Designing a minibinder against a beet SCP domain protein

The binder covers a patch of an SCP domain-containing protein from Beta vulgaris subsp. vulgaris that takes in a loop, an adjoining polar helix and the turn between two strands. The binder has 92 residues and presents mainly strands and loops to this surface.

Target sequence: MKLFVCLLCIIFSSSFLKSHAEDDQKQFLEAHNTVRAQVGVAPLVWNQTLASFAQQFADKVKQKCDNTMKSGGPYGENTAGGYAAFRIIDAVSQWVQQKENYDQQSNVCKNGKECKQYKQVVCKESKYIGCATILCGAGWPFVVCEYDPPCSG

Starting binder: MKKLKLVKSTTEGNATSLEFQDEENDATRVYIFRSGKKVGAQIIQRDKGYVSNAKDIKVEGNKLSVEDEWTKKTLTYEISDEDREKILKVIQ

Co-folded model of the target and the binder:
């Protein structure tokens, strides 16, 4: 009886976790592809290999909760961190905010400013995306997206 | 001066998060957060797609001030006496 009850709990937990992962996937795709459509760039397609890579990296980040960490992988990469109520849309908005530092005519960042996160979100070369979210410490979300091909500029 | 109202207080383990709403714009949130010794703030304006971390949290009378790390400008808000006390417990 105890083992049977534990098996049922495992089954429910597994199904519940799958549903949340699909909701996160949808949110990441919609947030990116809304912005990409506004600038006339083809939508990104979800890729599970990239998502698994993002998850493995996020798990490493969880140990120190240092949002300056880089995965060192071969993909384009955006990271974000926030407090308690930080959502997927907030992460993507933070990356897109760098648009004000972007010179569209020259395709470079304005003098000494950061724009690489925005360039990756709207990069024509990138076809695939995979992302992960984890909770650092007591409710500090960390978000990472991986892009393939990476944005070259 | 924009006035903030506390709309949610969450405590989980050694972390406390205070969520404030701009009284004139419910899409604007200001967060003040502590986790252990780490204290921080974040400004989110979802109707504008704006998210910025903030630091140098100060309370002087009924004024809450933070430095917006994106713009490097100090933002100042009016807060109630009750909310002032809650903020002080978080940032000390």
């Amino acid at each position: 009886m105890k083992l049977f009850v534990c098996l049922l709990c495992i089954i429910f937990s597994s199904s519940f976790l799958k549903s949340h992962a699909e909701d996160d996937q949808k949110q990441f795709l919609e947030a990116h592809n809304t912005v990409r459509a506004q600038v006339g760039v083809a939508p990104l397609v979800w890729n599970q290999t990239l998502a698994s890579f993002a998850q493995q990296f996020a798990d490493k980040v969880k140990q120190k909760c240092d949002n300056t960490m880089k995965s060192g992988g071969p993909y384009g990469e955006n990271t974000a961190g926030g407090y308690a109520a930080f959502r997927i849309i907030d992460a993507v908005s933070q990356w897109v905010q760098q648009k004000e530092n972007y010179d569209q005519q020259s395709n470079v960042c304005k003098n000494g400013k950061e724009c690489k996160q925005y360039k990756q979100v709207v990069c024509k070369e990138s076809k695939y995306i995979g992302c992960a979210t984890i909770l650092c410490g007591a409710g500090w979300p960390f978000v990472v997206c991986e892009y393939d091909p990476p944005c070259s500029g | 001066m924009k006035k903030l109202k506390l709309v949610k207080s969450t405590t989980e383990g050694n972390a406390t998060s205070l969520e404030f709403q701009d009284e004139e714009n419910d899409a604007t949130r200001v967060y003040i957060f502590r986790s252990g010794k780490k204290v921080g703030a974040q400004i989110i304006q979802r109707d504008k797609g704006y998210v910025s971390n903030a630091k140098d949290i100060k309370v002087e009378g009924n004024k809450l001030s933070v430095e917006d790390e994106w713009t490097k400008k100090t933002l100042t808000y009016e807060i109630s006496d009750e909310d002032r006390e809650k903020i002080l417990k978080v940032i000390q």

All structures here are models, and every effect on binding is computed from them, not measured. Each trial alters the working design, the best one so far. Mutated residues always belong to the binder, and the partners named for them belong to the target.

Does D47N, at a loop aspartate with no steady target contact, strengthen the binder's hold? No, predicted binding stays roughly where it was. Asparagine finds no partner either, so this charge seems unimportant, although the binder's Arg46 loses a hydrogen bond to the backbone of the target's Ala85. We keep Asp47.

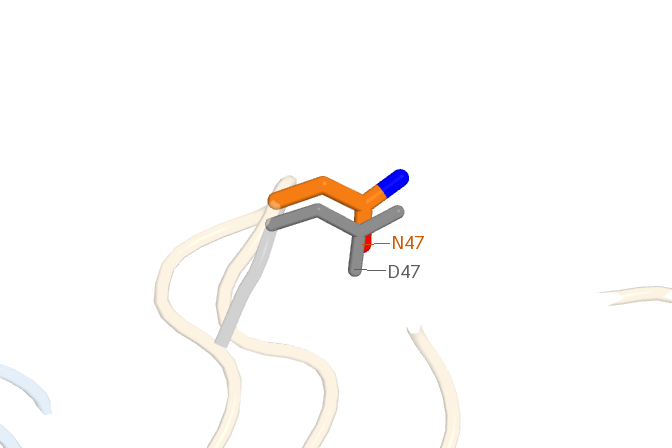
D47N, with no target residue near enough to draw; close-ups show old side chains in gray, new ones in orange and target residues in blue. Only one of the repeated predictions is pictured each time, with dashes for its possible hydrogen bonds; some don't hold up in repeat predictions, and the text doesn't count them.

Is binding worse or better with S35P, where a strand 3 serine rests against Trp140? Worse, the prediction says. Proline still touches Trp140, so contacts do not explain the drop, but its rigid ring and missing backbone NH may suit this spot poorly. Ser35 stays.

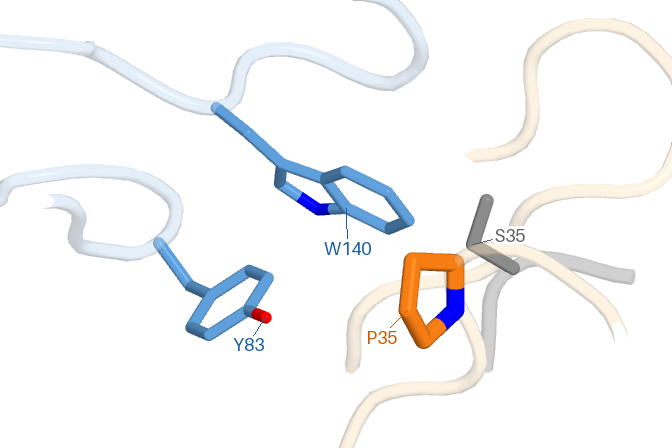
S35P near target Tyr83 and Trp140, with the old binder laid onto the new pose.

Y50W, replacing a strand 5 tyrosine that lies against Gln97, would impair recognition of the target: true? True, as modelled. Tryptophan reaches both Gln97 and Glu100, but the binder's Tyr31 loses touch with the target's Ala85. The larger ring may shift how the binder sits, and we keep tyrosine.

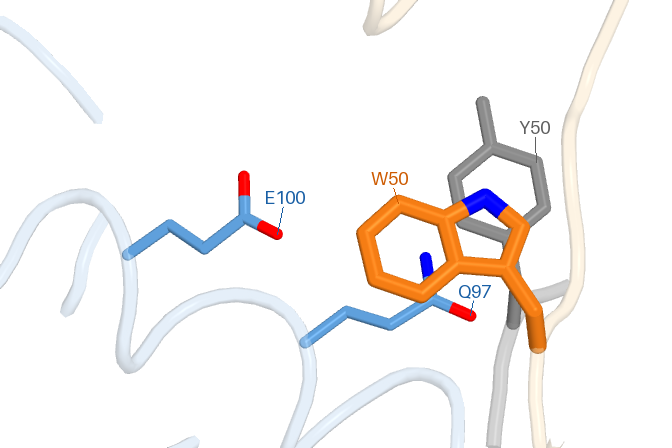
Y50W with target Gln97 and Glu100.

Do E12M, A15M, I44W and G49L together tighten the hold? Glu12 grazes Ala138, Ala15 packs against it, Ile44 meets Asp90, and Gly49 brushes Ser93 and Gln97. No, predicted binding is far weaker, with no reliable bound arrangement. So much greasy bulk may crowd the interface, but we cannot single out one mutation, and all are dropped.

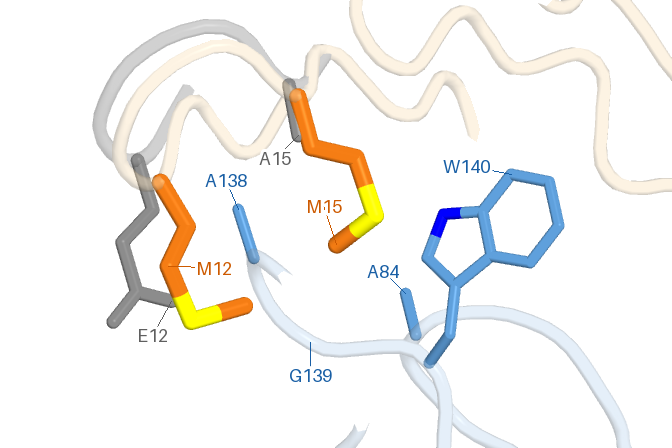
E12M and A15M overlaid on the earlier pose, near target Ala84, Ala138, Gly139 and Trp140.

Is binding worse or better with F33N, G40Q, Q42R and R46M? Phe33 lies against Tyr83 and Trp140, and Gly40 skims Tyr83. Gln42 touches Tyr83 and Phe86 and hydrogen-bonds to the Tyr83 backbone. Arg46 forms a salt bridge with Asp90, bonds to the Ala85 backbone and sits against the like-charged Arg87. Much worse, by prediction, and the binder cannot be placed with confidence. Aromatic packing and charge pairing are disturbed at once, so the blame is uncertain. We discard the set.

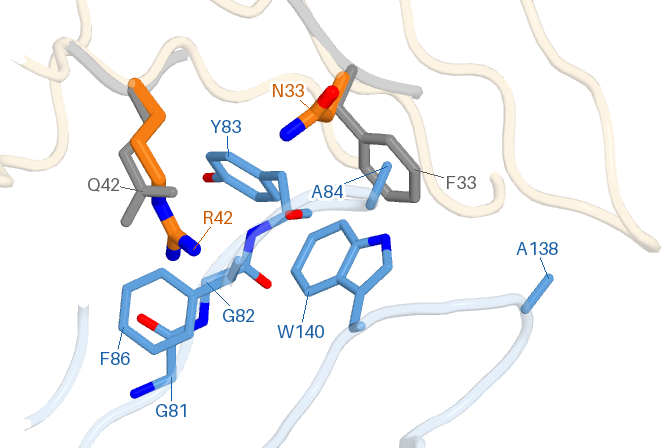
Q42R and F33N overlaid on the earlier pose, near target Tyr83, Phe86 and Trp140.

Suppose we claim that E12D, shortening the strand 1 glutamate that grazes Ala138, impairs recognition. Is that true? No, predicted recognition stays steady. Aspartate makes no lasting contact, which suggests the original touch contributes little. Glu12 remains.

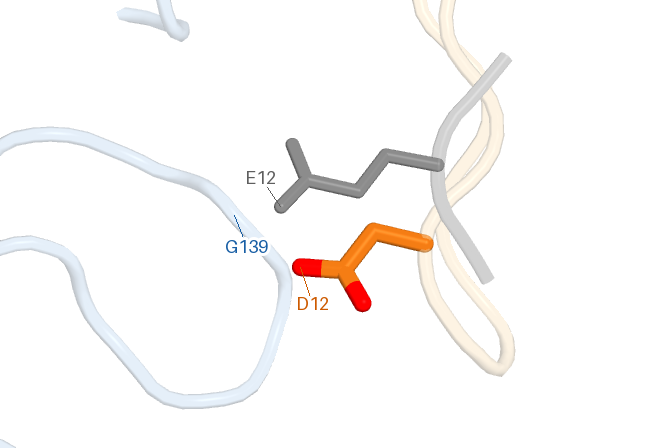
E12D with target Gly139.

Does E12L, making that same lightly touching residue hydrophobic, strengthen binding? No, the computed result is about the same. Leucine does pack against Ala138, but that small patch may be too exposed to repay it. Again we keep glutamate.

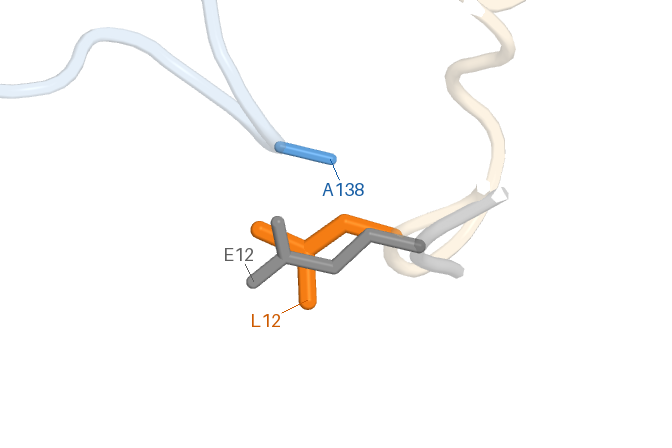
E12L with target Ala138.

Is binding worse or better with F33R, G40N, Q42I and W70R? The first three sites face Tyr83 and its neighbors, while Trp70, in a loop, lies against Gln97 and Gln98 and hydrogen-bonds to Glu100. Far worse, in the prediction, with no trustworthy pose. Exchanging two aromatic rings for charges could spoil packing at both loop and helix, though no mutation is isolated. None is kept.

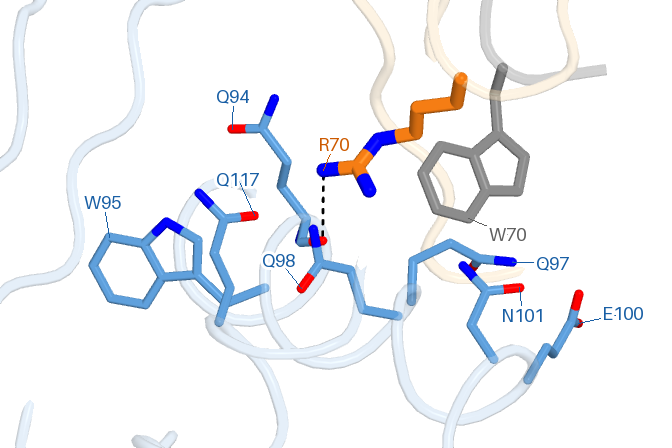
W70R near target Gln97, Gln98, Glu100 and Asn101.

Is it true that G40V, A41L, R46D and Y50L would impair recognition? Gly40 and Ala41 only skim Tyr83, Arg46 pairs with Asp90, and Tyr50 rests on Gln97. True, predicted recognition suffers greatly, and no dependable complex emerges. An aspartate facing Asp90 could turn attraction into repulsion, but the other mutations may contribute. The working design is unchanged.

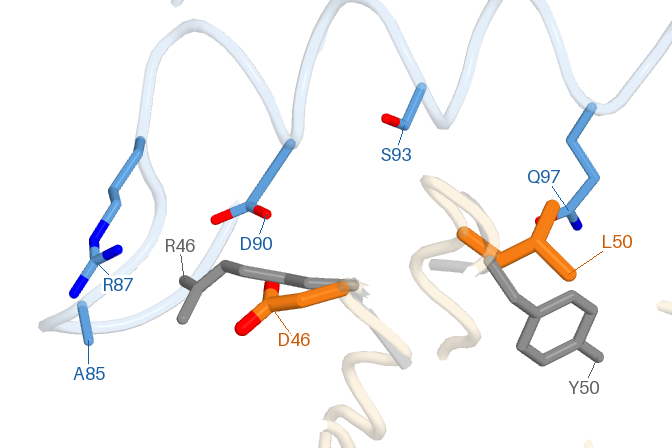
R46D and Y50L overlaid on the earlier pose, near target Arg87, Asp90 and Gln97.

Does E19D, shortening a strand 2 glutamate that brushes Ala85, strengthen the hold? Yes, predicted binding improves. Aspartate lightly touches Ala84 and Ala85. Elsewhere, the binder's Glu12 gains a hydrogen bond to the Gly139 backbone, and its Tyr31 trades Ala85 for Tyr83. The shorter side chain perhaps lets the sheet settle more comfortably against the target loop. E19D joins the working design.

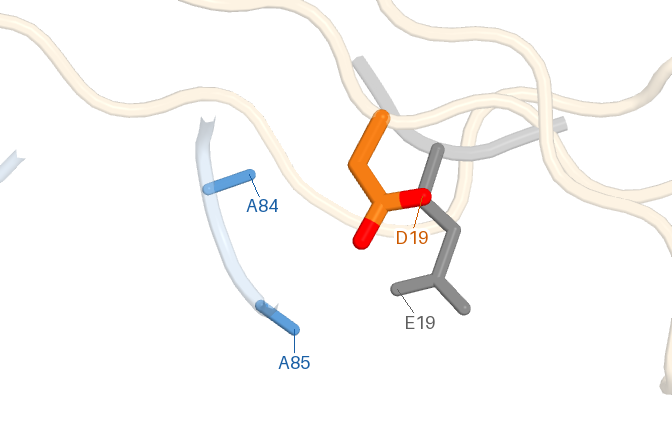
E19D with target Ala84 and Ala85.

Is binding worse or better with R46M alone, at the arginine that links to Asp90 and the Ala85 backbone? Far worse, as computed, with no convincing docked position. Methionine offers length but neither positive charge nor side-chain hydrogen-bond donors. Those features probably outweigh any repulsion from the target's Arg87, so Arg46 stays.

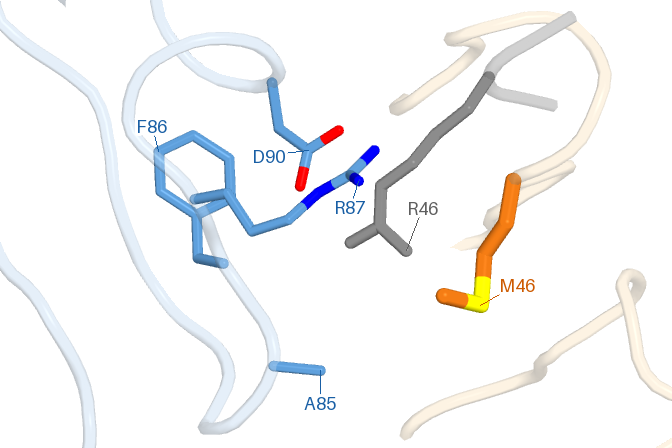
R46M with target Ala85, Phe86, Arg87 and Asp90.

Would A15V, Y31D, R46M and Y50F impair recognition? Ala15 now touches Ala138 and Trp140, Tyr31 meets Tyr83 and Ala84, Arg46 holds Asp90, and Tyr50 lies on Gln97. Yes, severely, by prediction, leaving the pose unresolved. R46M does that by itself, so we learn little about its companions and keep none of them.

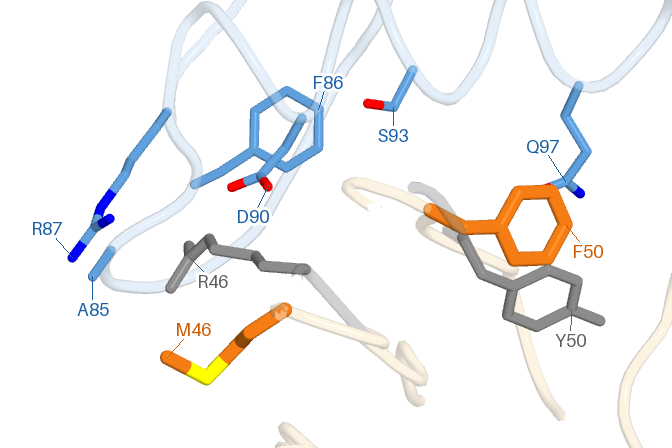
R46M and Y50F overlaid on the earlier pose, near target Ala85, Asp90 and Gln97.

Do E12K, S35R, R46V and V51N strengthen binding? Glu12 contacts Ala138 and Gly139, Ser35 meets Trp140, and Arg46 pairs with Asp90. Val51 nestles against Asp90 and Gln94 while its backbone bonds to Gln97. No, predicted binding falls sharply, with no secure placement. Losing the salt bridge may be explanation enough, though the other mutations are untested alone. We set all four aside.

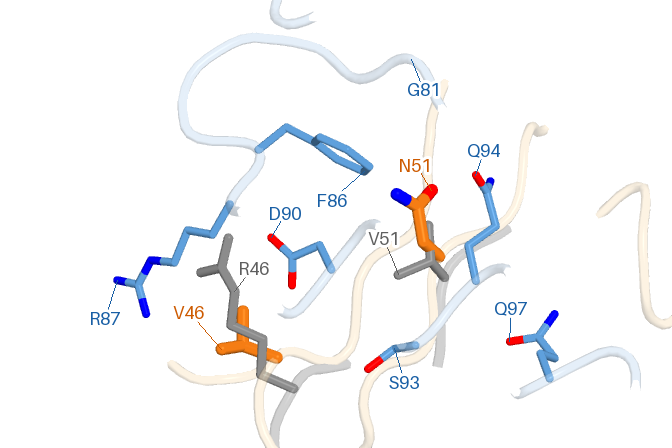
V51N and R46V overlaid on the earlier pose, near target Asp90, Gln94 and Gln97.

Is binding worse or better with R46I, putting a branched hydrocarbon where arginine meets Ala85, Arg87 and Asp90? Much worse, in the model, which again finds no firm pose. Like methionine, isoleucine cannot pair with Asp90, so hydrophobic packing appears to be no substitute here. We retain arginine.

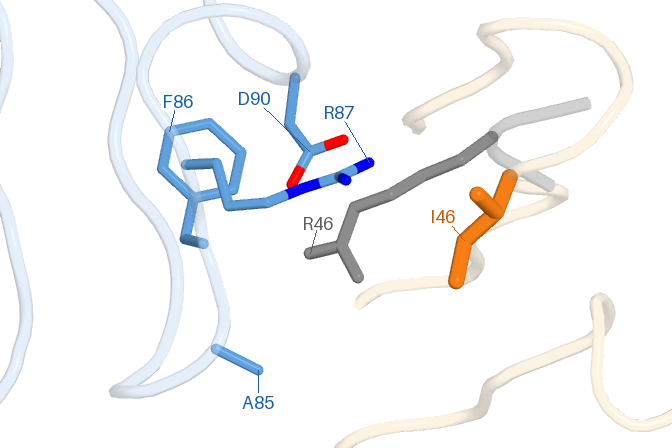
R46I with target Ala85, Phe86, Arg87 and Asp90.

True or false: W70K would impair recognition? Trp70 now spreads over Gln97, Gln98, Glu100 and Asn101, hydrogen-bonding to Glu100. True, the predicted loss is large, and the bound arrangement becomes uncertain. Lysine might in principle pair with Glu100, but a thin, flexible chain probably cannot replace the broad ring. Trp70 stays.

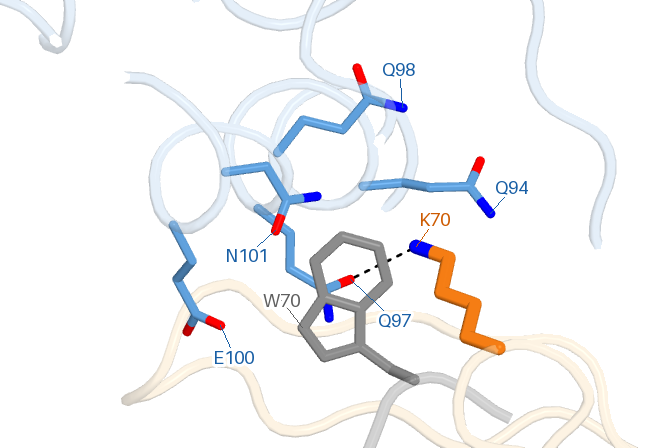
W70K with target Gln94, Gln97, Gln98, Glu100 and Asn101.

Do T10I and F20L, at residues in strands 1 and 2 with no steady target contact, strengthen the hold? Yes, predicted binding improves greatly. Ile10 packs against Ala138, while Leu20 still has no partner. The binder's Ser17 now touches Ala84 and hydrogen-bonds to Trp140 and the Ala138 backbone, though its Glu12 lets go of Gly139. New hydrophobic contact, a subtly reshaped sheet or both could be responsible. We carry both mutations forward.

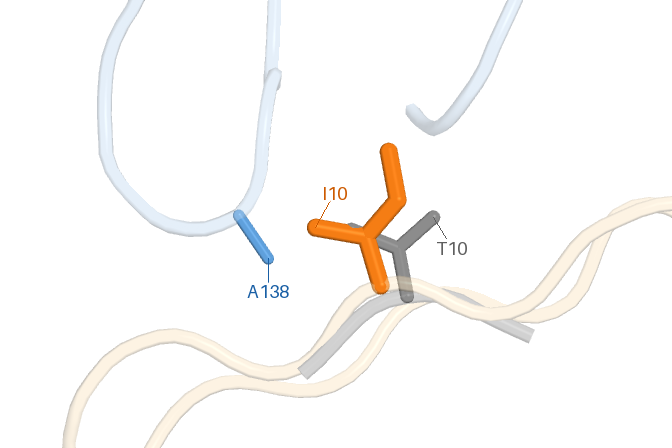
T10I with target Ala138.

Is binding worse or better with Y31P, F33A, V66F and T71S? Tyr31 now covers Tyr83 through Phe86 and bonds to the backbones of Ala85 and Phe86. Phe33 touches Tyr83 and Trp140, while Val66 and Thr71 have no lasting partners. Better, the prediction says. Pro31 meets Tyr83 and Ala85, Ala33 keeps both aromatic neighbors, and Phe66 and Ser71 make no steady contact. The binder's Ser17 swaps its hydrogen bonds for one to the Ala84 backbone and packs on Ala138, its Asp19 settles against Ala85, and its Ala15 leaves Trp140. Smaller side chains may let the sheet fit more closely, but the credit cannot be divided. All four are kept.

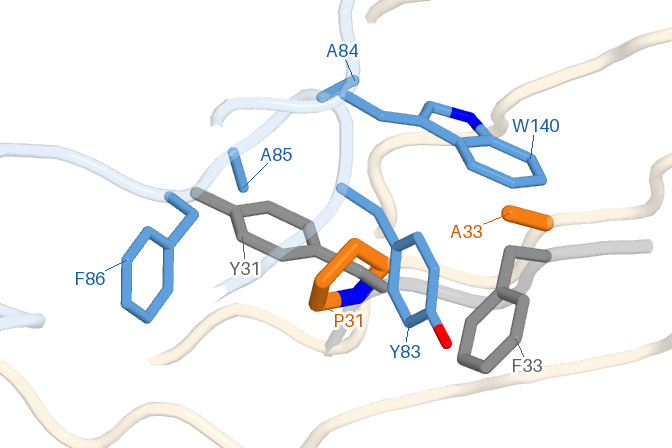
Y31P and F33A with target Tyr83, Ala84, Ala85, Phe86 and Trp140.

This gives the best design overall, carrying T10I, E19D, F20L, Y31P, F33A, V66F and T71S. Its modelled interface is confident, and its predicted binding is far better than at the start.

Final binder: MKKLKLVKSITEGNATSLDLQDEENDATRVPIARSGKKVGAQIIQRDKGYVSNAKDIKVEGNKLSFEDEWSKKTLTYEISDEDREKILKVIQ

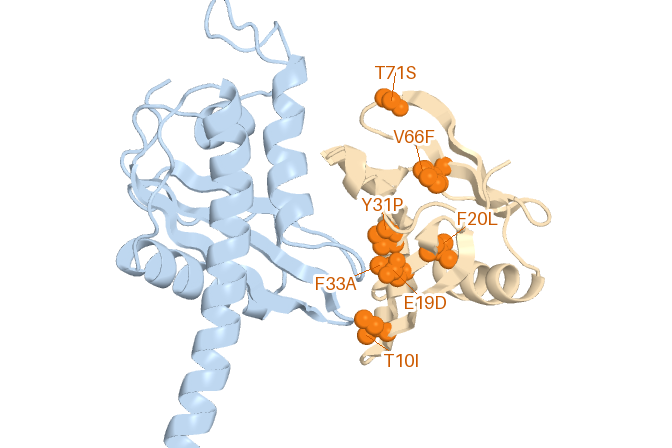
The final complex, with the target pale blue, the binder pale orange and side chains that differ from the start as orange spheres.

So what does this target want? The predictions most clearly favor arginine at binder position 46, paired with the target's Asp90, and tryptophan at 70, spread across the helix around Gln97 and Glu100. Along that helix they prefer Tyr50 to tryptophan, while the binder's Val51, Ile44 and Gln42 supply further contacts whose individual worth is untested.

Against the target's loop and turn, the predictions favor a short Asp19 near Ala85. Within their respective combinations, they also favor hydrophobic Ile10 at Ala138 and compact Pro31 and Ala33 against Tyr83, with the binder's Ser17 bonding to the loop backbone. Binder positions 12 and 47 seem tolerant. The models argue against hydrophobic replacements at 46, lysine at 70 and proline at 35, and they caution that an extra contact alone does not ensure a better fit.